An arginine on a short strand marked the site where this antibody's light chain met its target, a DUF3617 family protein from Alcanivorax. Arginine has plenty to offer a binder: a positive charge, several hydrogen bond donors and a flat face to lean against. The structures described here were all predicted, and every binding outcome was inferred from them without any measurement.

Target sequence: MNTATRFGLCLLTALPLSLASLATQANELTPGLWEITAKLNSPAVPDAMRNQVRKECLTQAQAANPEIAMRDSWKQGGCGAGEVNRSGNTLHWSASCKMPGSNTPTKIRGEMVLHNPKHYTTSTTVTGNKQSMTTHSEAKWLGACDK

Starting antibody Fv: VH: EVQLQQSGPELVKPGASVKMSCKASGYTFDTYFMHWVKQKPGQGLEWIGYILSGIGIFKYNEKFKGKATLTSDKSSSTAYMELSSLTSEDSAVYYCARGAVMDYWGQGTLVTVSA VL: DIVMTQSPATLSVTPGDRVSLSCRASQSVNNLLHWYRQKSHESPRLLIKYATESVSGIPSRFSGSGSGSDFTLSINSVEPEDVGVYYCQNMDLFSATFGSGTKLEIK

In silico complex, binder last:
């Protein structure tokens, strides 16, 4: 799984009236098949691998609650709770993670811009002891997942 | 000269755990990916995951989450893999392999799970 | 997940033959496709990287072609030492997937 692509709408505050929920659904992702293009910048990544493209199926649960998928990814990586802050259509996050077999924490910082329910971009920086990796990604909805 | 020297064969009982090692030499250990690959007798190659310790990133094949745990120790230039809750399906040769393209491989560690 | 399909499963040849081994990915992998040979009782050895790039120390009779989802490893004139199993592999930062392998035998 790509850490740049999992994330991460903050909870929209639902109004107690059901009509407001229809107006806020535009800030969620659309389930289905997505094409994710990533550009990686790190000394460990050869030039030939800097641009990667992958198609992935986003489930209805993931599309409705992308922050859950993001928190699951952090938990797998040994991260603490982290912080997620929303500003308009942009999510910002940060976390500090302890990798197995290392006492040096890994720091993650990033943002996601939700342009519409079928298009988002992200920028993530992962910083270790002596190296970092910056990933910029763009994800576009293509349609229904294949059977 | 790049070399990956793996620990020796293991004979273990079902339900136990085993931890194997891959000692690297001839390069800067924490600047390269270290992969692990499984091969059951007479069968093909199956990727387990990687660790890139200089940044602190890792990735597991979903099939091996909960089964395999990858760690490393820069001071000894050694990568480790622990397999837990062993069954006969875990009997295999396990390789370590270096790099964003697996250009150097260890000699393999044979694990035999036997009642 | 990406599935790598190799064909044929077994290829029996005479030394000197030109052979082609096929690998198909379930979706485009651009040029992130590598070829390995594994001789009996040995570790795999990288032959071709990024679909078409040569690897130092590998005989020039090995070449790779293709991009996207269809790839071929060619051996221009098979030698007896080329006996083994050949694997294609897609690898990026998301995953690595090997094909099922093609066993090359000498008649």
């Amino acid at each position: 799984m790509n850490t740049a692509t999992r994330f991460g709408l903050c909870l929209l505050t639902a109004l107690p009236l059901s009509l407001a929920s229809l107006a806020t659904q535009a800030n969620e992702l659309t389930p289905g098949l997505w094409e994710i293009t990533a550009k990686l910048n790190s000394p460990a990544v050869p030039d030939a691998m800097r641009n990667q493209v992958r198609k992935e199926c986003l489930t209805q649960a993931q599309a409705a609650n992308p922050e859950i998928a993001m928190r699951d990814s952090w938990k797998q990586g040994g991260c603490g709770a982290g912080e997620v802050n929303r500003s308009g259509n942009t999510l910002h996050w940060s976390a500090s993670c302890k990798m197995p077999g290392s006492n040096t924490p890994t720091k993650i910082r990033g943002e996601m811009v939700l342009h519409n329910p079928k298009h988002y971009t992200t920028s993530t920086t992962v910083t270790g002891n002596k190296q970092s990796m910056t990933t910029h990604s763009e994800a576009k909805w293509l349609g229904a997942c294949d059977k | 000269e790049v070399q990956l020297q793996q620990s020796g064969p293991e004979l273990v009982k079902p339900g136990a755990s085993v931890k194997m090692s891959c000692k690297a030499s001839g390069y800067t250990f924490d600047t390269y990916f270290m992969h692990w690959v499984k091969q059951k007798p007479g069968q093909g190659l199956e990727w387990i995951g990687y660790i890139l310790s200089g940044i602190g990133i890792f990735k597991y094949n979903e099939k091996f989450k909960g089964k395999a745990t990858l760690t490393s120790d820069k001071s000894s230039s050694t990568a480790y893999m622990e397999l837990s809750s062993l069954t006969s399906e875990d009997s295999a040769v396990y390789y370590c392999a270096r790099g964003a393209v697996m250009d150097y491989w260890g000699q393999g560690t044979l694990v035999t799970v036997s009642a | 997940d990406i599935v790598m399909t190799q064909s044929p499963a077994t290829l029996s040849v005479t030394p000197g033959d030109r052979v082609s081994l096929s690998c198909r990915a379930s979706q485009s992998v651009n040029n992130l496709l590598h070829w390995y040979r594994q001789k009996s009782h040995e570790s795999p050895r990288l032959l071709i990287k990024y679909a078409t790039e040569s690897v130092s120390g590998i005989p020039s009779r090995f070449s790779g072609s293709g991009s996207g989802s269809d790839f071929t490893l060619s051996i221009n004139s098979v030698e007896p030492e080329d006996v083994g199993v050949y694997y294609c592999q897609n690898m990026d930062l998301f995953s690595a997937t090997f094909g099922s392998g093609t066993k090359l035998e000498i008649k």

Numbering runs sequentially along each chain. Antibody residues are marked heavy or light, and unmarked residues belong to the target.

At the start, light D92, F94 and S95 in CDR-L3 gathered around that arginine, R54. Light L32 and Y50 covered helical M49, while heavy I55 and I57 in CDR-H2 lay against V126 and M133. Each design was built on the incumbent, the best sequence up to that point, and compared with it.

## Design 1: CDR-H2 and CDR-L3

Heavy L52V + light F94H was predicted to bind much more weakly. The shorter heavy valine hardly reached A44, where leucine had rested. Light H94 added a hydrogen bond to R54, but the antibody moved on the target, losing the light D92 salt bridge to R54 and the light Q27 bond to the K55 backbone. Either edit could have been responsible.

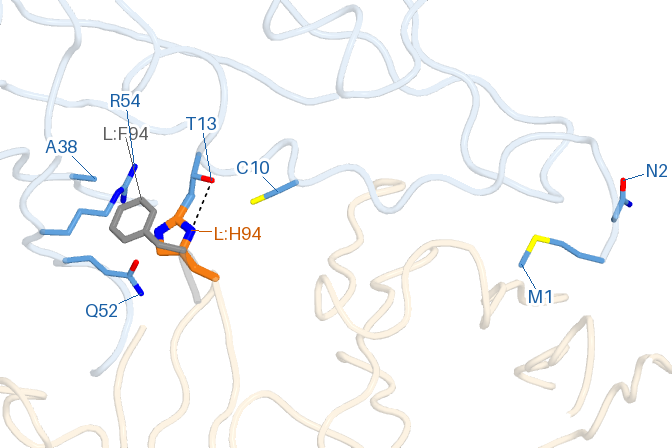
Light F94H near target Q52 and R54, with the old side chain in gray, the new one in orange and target residues in blue. In every panel, a dashed line is a polar contact in that particular model; the discussion ignores those that don't recur across predictions.

## Design 2: a hydroxyl at light 94

Light F94Y left predicted binding essentially unchanged. Phenylalanine had simply leaned on R54, whereas tyrosine hydrogen-bonded to R54 and T13 and also touched Q52. Meanwhile light I2, D92 and S95 lost their interactions with R54, so gains and losses may have cancelled. The starting antibody remained the incumbent.

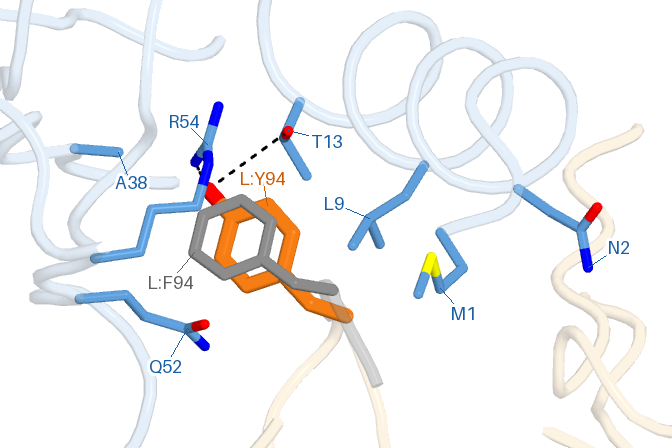
Light F94Y with target T13, Q52 and R54.

## Design 3: CDR-H2 and CDR-L2

Heavy I55W + light Y50N was expected to be a far weaker binder. Heavy I55 had nestled among V126, Q131, S132 and M133, and light Y50 had covered A48 and M49. The edited antibody could not be placed reliably, leaving its contacts unknown. Tryptophan may have been too bulky, or asparagine too small and polar.

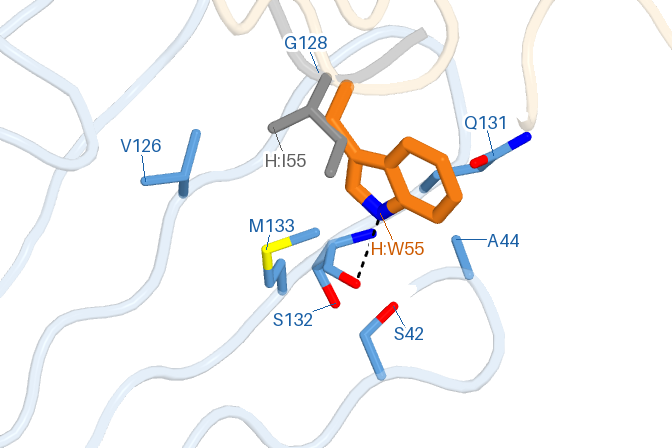
Heavy I55W with target V126, Q131, S132 and M133.

## Design 4: two larger side chains

With heavy G54R + light L32F, predicted binding was sharply reduced, and again no trustworthy complex emerged. Heavy G54 had skimmed the loop from G128 to Q131, where an arginine would need room and would face the positive K130. Light L32 had sat against M49, which a rigid ring might crowd. Neither explanation was tested alone.

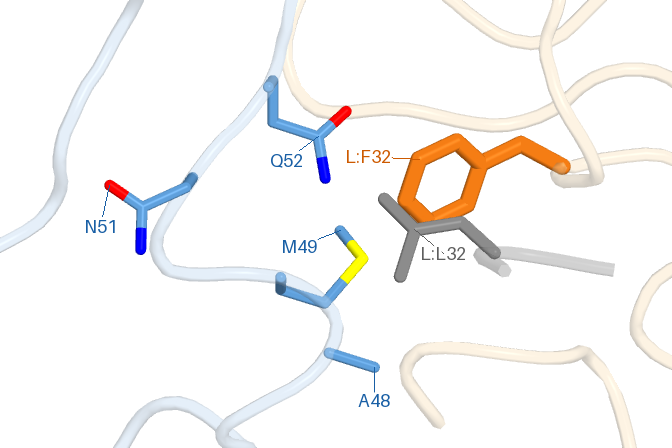
Light L32F with target A48, M49 and Q52.

## Design 5: CDR-H1 and CDR-L3

Heavy D30E + light L93V was predicted to bind more tightly and became the incumbent. Light V93 preserved the leucine's L40 contact and backbone hydrogen bond to Q52, while trading M133 for closer contact with Q52. Heavy E30 only grazed Q131, as aspartate had. Elsewhere, light D1 formed a salt bridge with R6 and light F94 left R54. These contacts did not reveal which edit mattered.

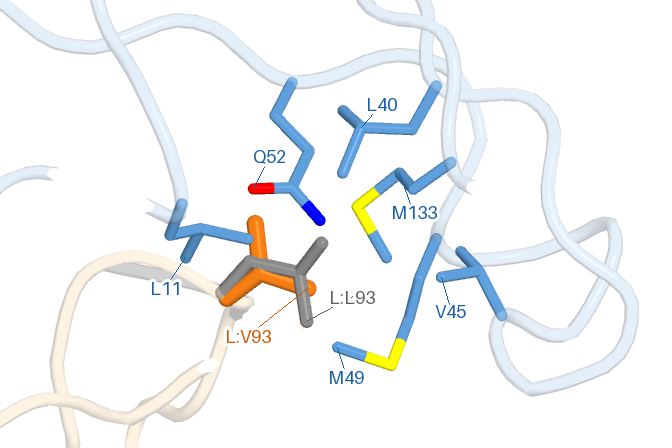
Light L93V with target L40, Q52 and M133.

## Design 6: light 94 in a new background

On this incumbent, light F94Y was predicted to bind worse and was dropped. The phenylalanine now lay against hydrophobic F7 and L12, but tyrosine sat by Q52 and R54. Contacts from heavy I57 to V126, light Q27 to K55 and light Y50 to M49 disappeared. The same edit had been neutral earlier, suggesting that its cost depended on the surrounding residues.

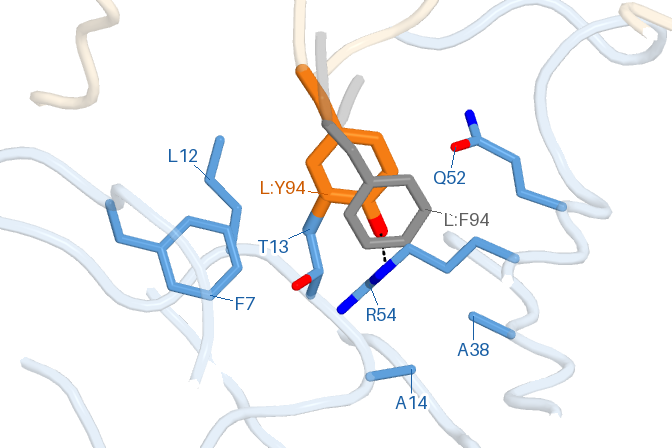
Light F94Y with target F7, L12, Q52 and R54.

## Design 7: an acid at heavy 31

Heavy T31D was expected to enhance affinity, and it joined the incumbent. Threonine had only brushed A44 and Q131, whereas aspartate hydrogen-bonded to Q131. Neighbouring heavy E30 gained a salt bridge with K130, although the one between light D1 and R6 was lost. A more acidic CDR-H1 plausibly suited a target loop presenting a lysine and a glutamine.

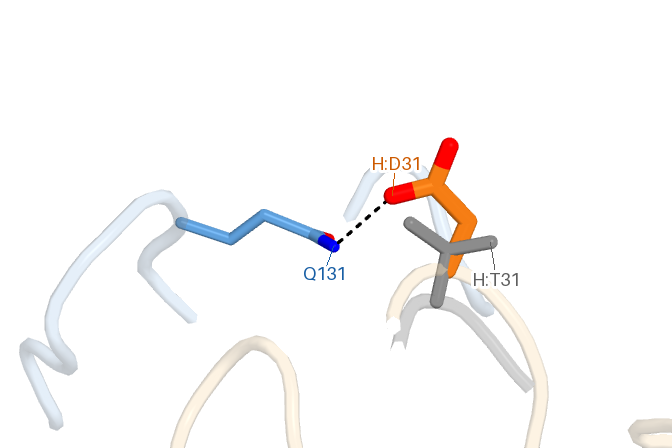
Heavy T31D with target Q131.

## Design 8: a charge at heavy 57

Heavy I57R reduced predicted binding and was not kept. Isoleucine had touched both V126 and M133, but arginine retained only M133, and adjacent heavy G56 lost its backbone hydrogen bond to T106. A long, charged side chain was probably a poor match for this nonpolar patch.

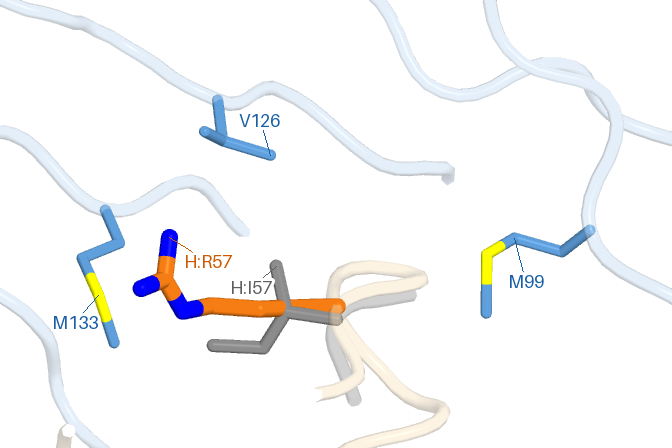
Heavy I57R with target M99, V126 and M133.

## Design 9: two threonines

Heavy G56T + light S95T was predicted to bind more weakly, so the incumbent stood. Heavy T56 kept the backbone bond to T106 and reached M99, while light T95 gave up serine's faint contact with R54. New hydrogen bonds even appeared from heavy K65 to Q76 and light N90 to R54. The contacts did not explain the result, though glycine may permit a loop shape that threonine strains.

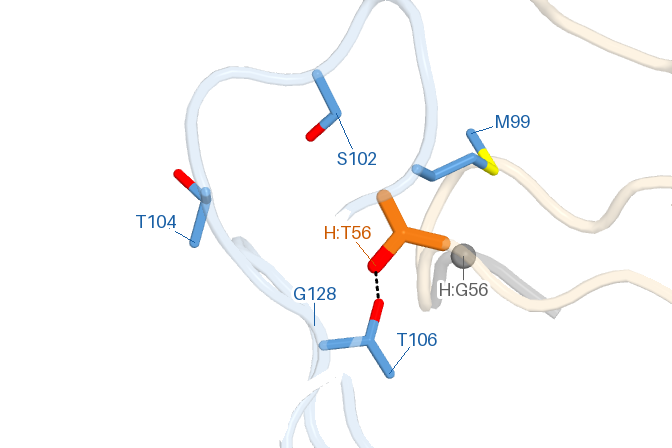
Heavy G56T with target M99, T106 and G128.

## Design 10: heavy 30 and light 95

For heavy E30S + light S95T, predicted binding stayed about the same, and neither edit was retained. Heavy S30 gave up the K130 salt bridge but bonded to Q131 through the backbone. Light T95 hydrogen-bonded to R6, which also formed a salt bridge with light D92. The acid at heavy 30 thus looked replaceable, at least with those possible compensations.

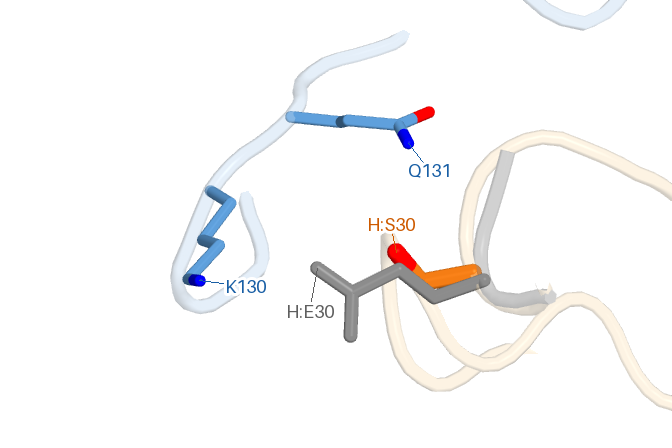
Heavy E30S with target K130 and Q131.

## Design 11: heavy 52 and light 94

Heavy L52I + light F94Y was expected to be a weaker binder than the incumbent. Heavy I52 still met A44, but heavy F33 no longer did. Light Y94 settled against R54, which phenylalanine had only grazed. Since the tyrosine alone had already reduced predicted binding once, the isoleucine could not be assigned the blame.

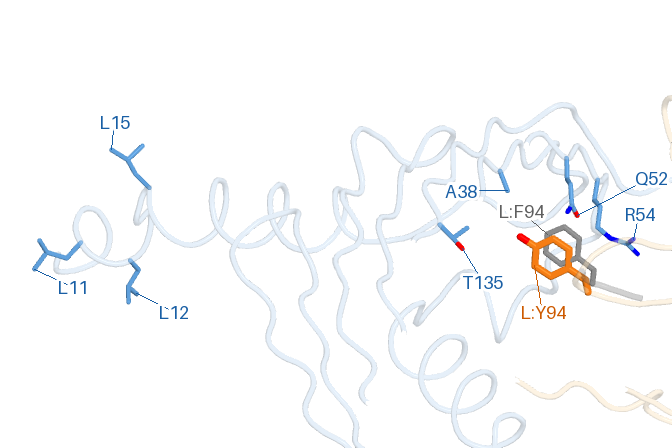
Light F94Y with target L15, Q52 and R54.

## Design 12: neutral side chains in CDR-H1

Heavy E30A + heavy D31S was predicted to bind far worse and was discarded. The K130 salt bridge and Q131 hydrogen bond both vanished, the small replacements scarcely reached the target, and the antibody sat differently. Together with designs 7 and 10, this suggested that the loop needed some acidic character, with the clearest evidence at heavy 31.

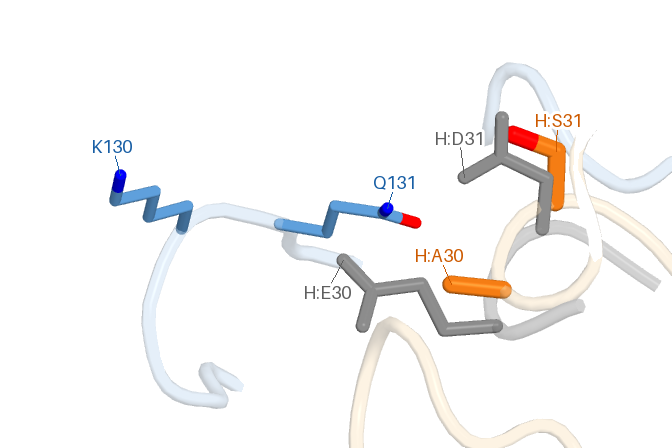
Heavy E30A + heavy D31S with target K130 and Q131.

## Design 13: heavy 55 and light 92

Heavy I55L + light D92H improved predicted binding, and both edits entered the incumbent. Heavy L55 kept isoleucine's nonpolar contacts and T106 bond, losing a backbone bond to G128. Light D92 had by then only rested against Q52, whereas histidine hydrogen-bonded to Q52 and R54 and lay against the arginine.

Light N90 also bonded to R54, and light M91 and heavy A100 reached M49, though the heavy D31 bond to Q131 and the light V93 contact with L40 were lost. The richer network around R54 offered a plausible explanation, but the histidine was never tried alone.

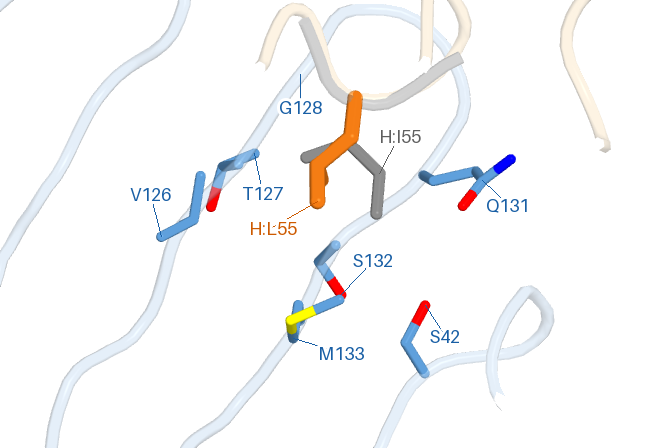
Heavy I55L with target V126, G128, Q131 and M133.

## Design 14: valine at heavy 55

Heavy L55V made no real difference to predicted binding, so leucine stayed. Valine kept V126, Q131 and S132, lost M133 and swapped the T106 bond for a backbone bond to G128. Heavy I57 moved into contact with V126 and M133, perhaps making up for the shorter side chain.

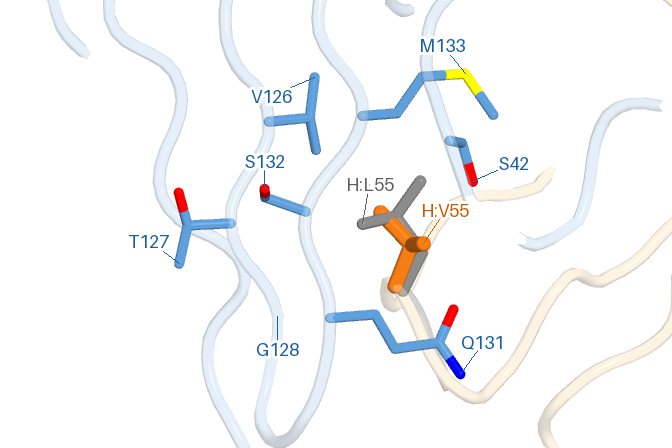
Heavy L55V with target V126, G128, S132 and M133.

## Design 15: two edits in CDR-H2

Heavy I51L + heavy G54S was predicted to bind about as well as the incumbent and was not adopted. Heavy S54 preserved glycine's backbone bonds to K130 and Q131 and added a hydrogen bond to Q131, so a small side chain evidently fitted. However, heavy L51 lost isoleucine's contact with M99, and heavy F33 and L52 slipped off A44.

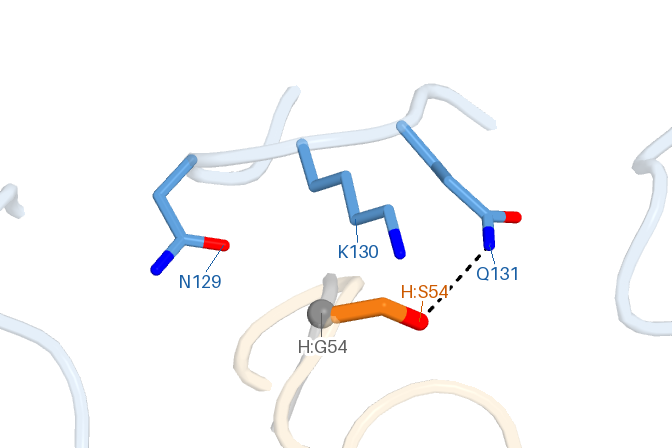
Heavy G54S with target N129, K130 and Q131.

## What this target wants

The best antibody overall was design 13, carrying heavy D30E + T31D + I55L and light D92H + L93V. It was predicted to bind much more tightly than the start, with a confidently modelled interface.

Final antibody: VH: EVQLQQSGPELVKPGASVKMSCKASGYTFEDYFMHWVKQKPGQGLEWIGYILSGLGIFKYNEKFKGKATLTSDKSSSTAYMELSSLTSEDSAVYYCARGAVMDYWGQGTLVTVSA VL: DIVMTQSPATLSVTPGDRVSLSCRASQSVNNLLHWYRQKSHESPRLLIKYATESVSGIPSRFSGSGSGSDFTLSINSVEPEDVGVYYCQNMHVFSATFGSGTKLEIK

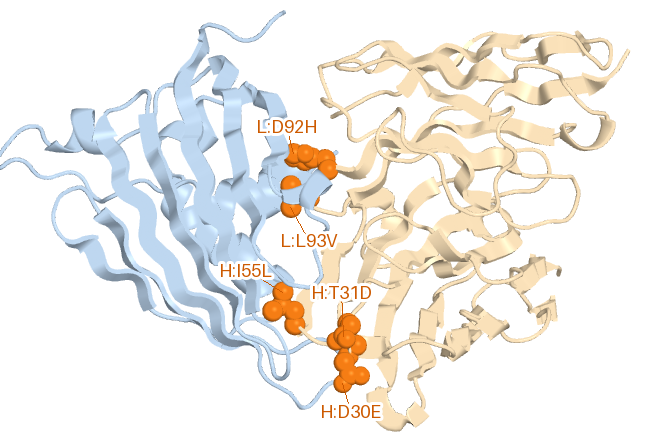
The whole final complex, with the target in pale blue, the antibody in pale orange and side chains that differ from the start as orange spheres.

The predictions favored acidic side chains facing K130 and Q131, especially aspartate at heavy 31, which ended in a salt bridge with K130. They favored a compact CDR-H2 that bonded through its backbone to T106, K130 and Q131: glycine or serine at heavy 54, glycine at heavy 56, and aliphatic residues at heavy 55 and 57 near V126 and M133. Heavy F58 covered M99 and P100 in both the starting and final models.

Around Q52 and R54, the favored arrangement combined hydrogen bonding from light N90 and H92 with valine at light 93, and needed no salt bridge to the arginine. Light F94 ended against L40, V45 and M133, while light L32, Y50 and M91 gave M49 a hydrophobic cover.

The predictions argued against removing both CDR-H1 acids, placing arginine at heavy 57 or adding polarity at light 94. Bulky residues at heavy 54, heavy 55 and light 32 also looked risky, as did replacing heavy L52 or light Y50, though that evidence came only from paired edits.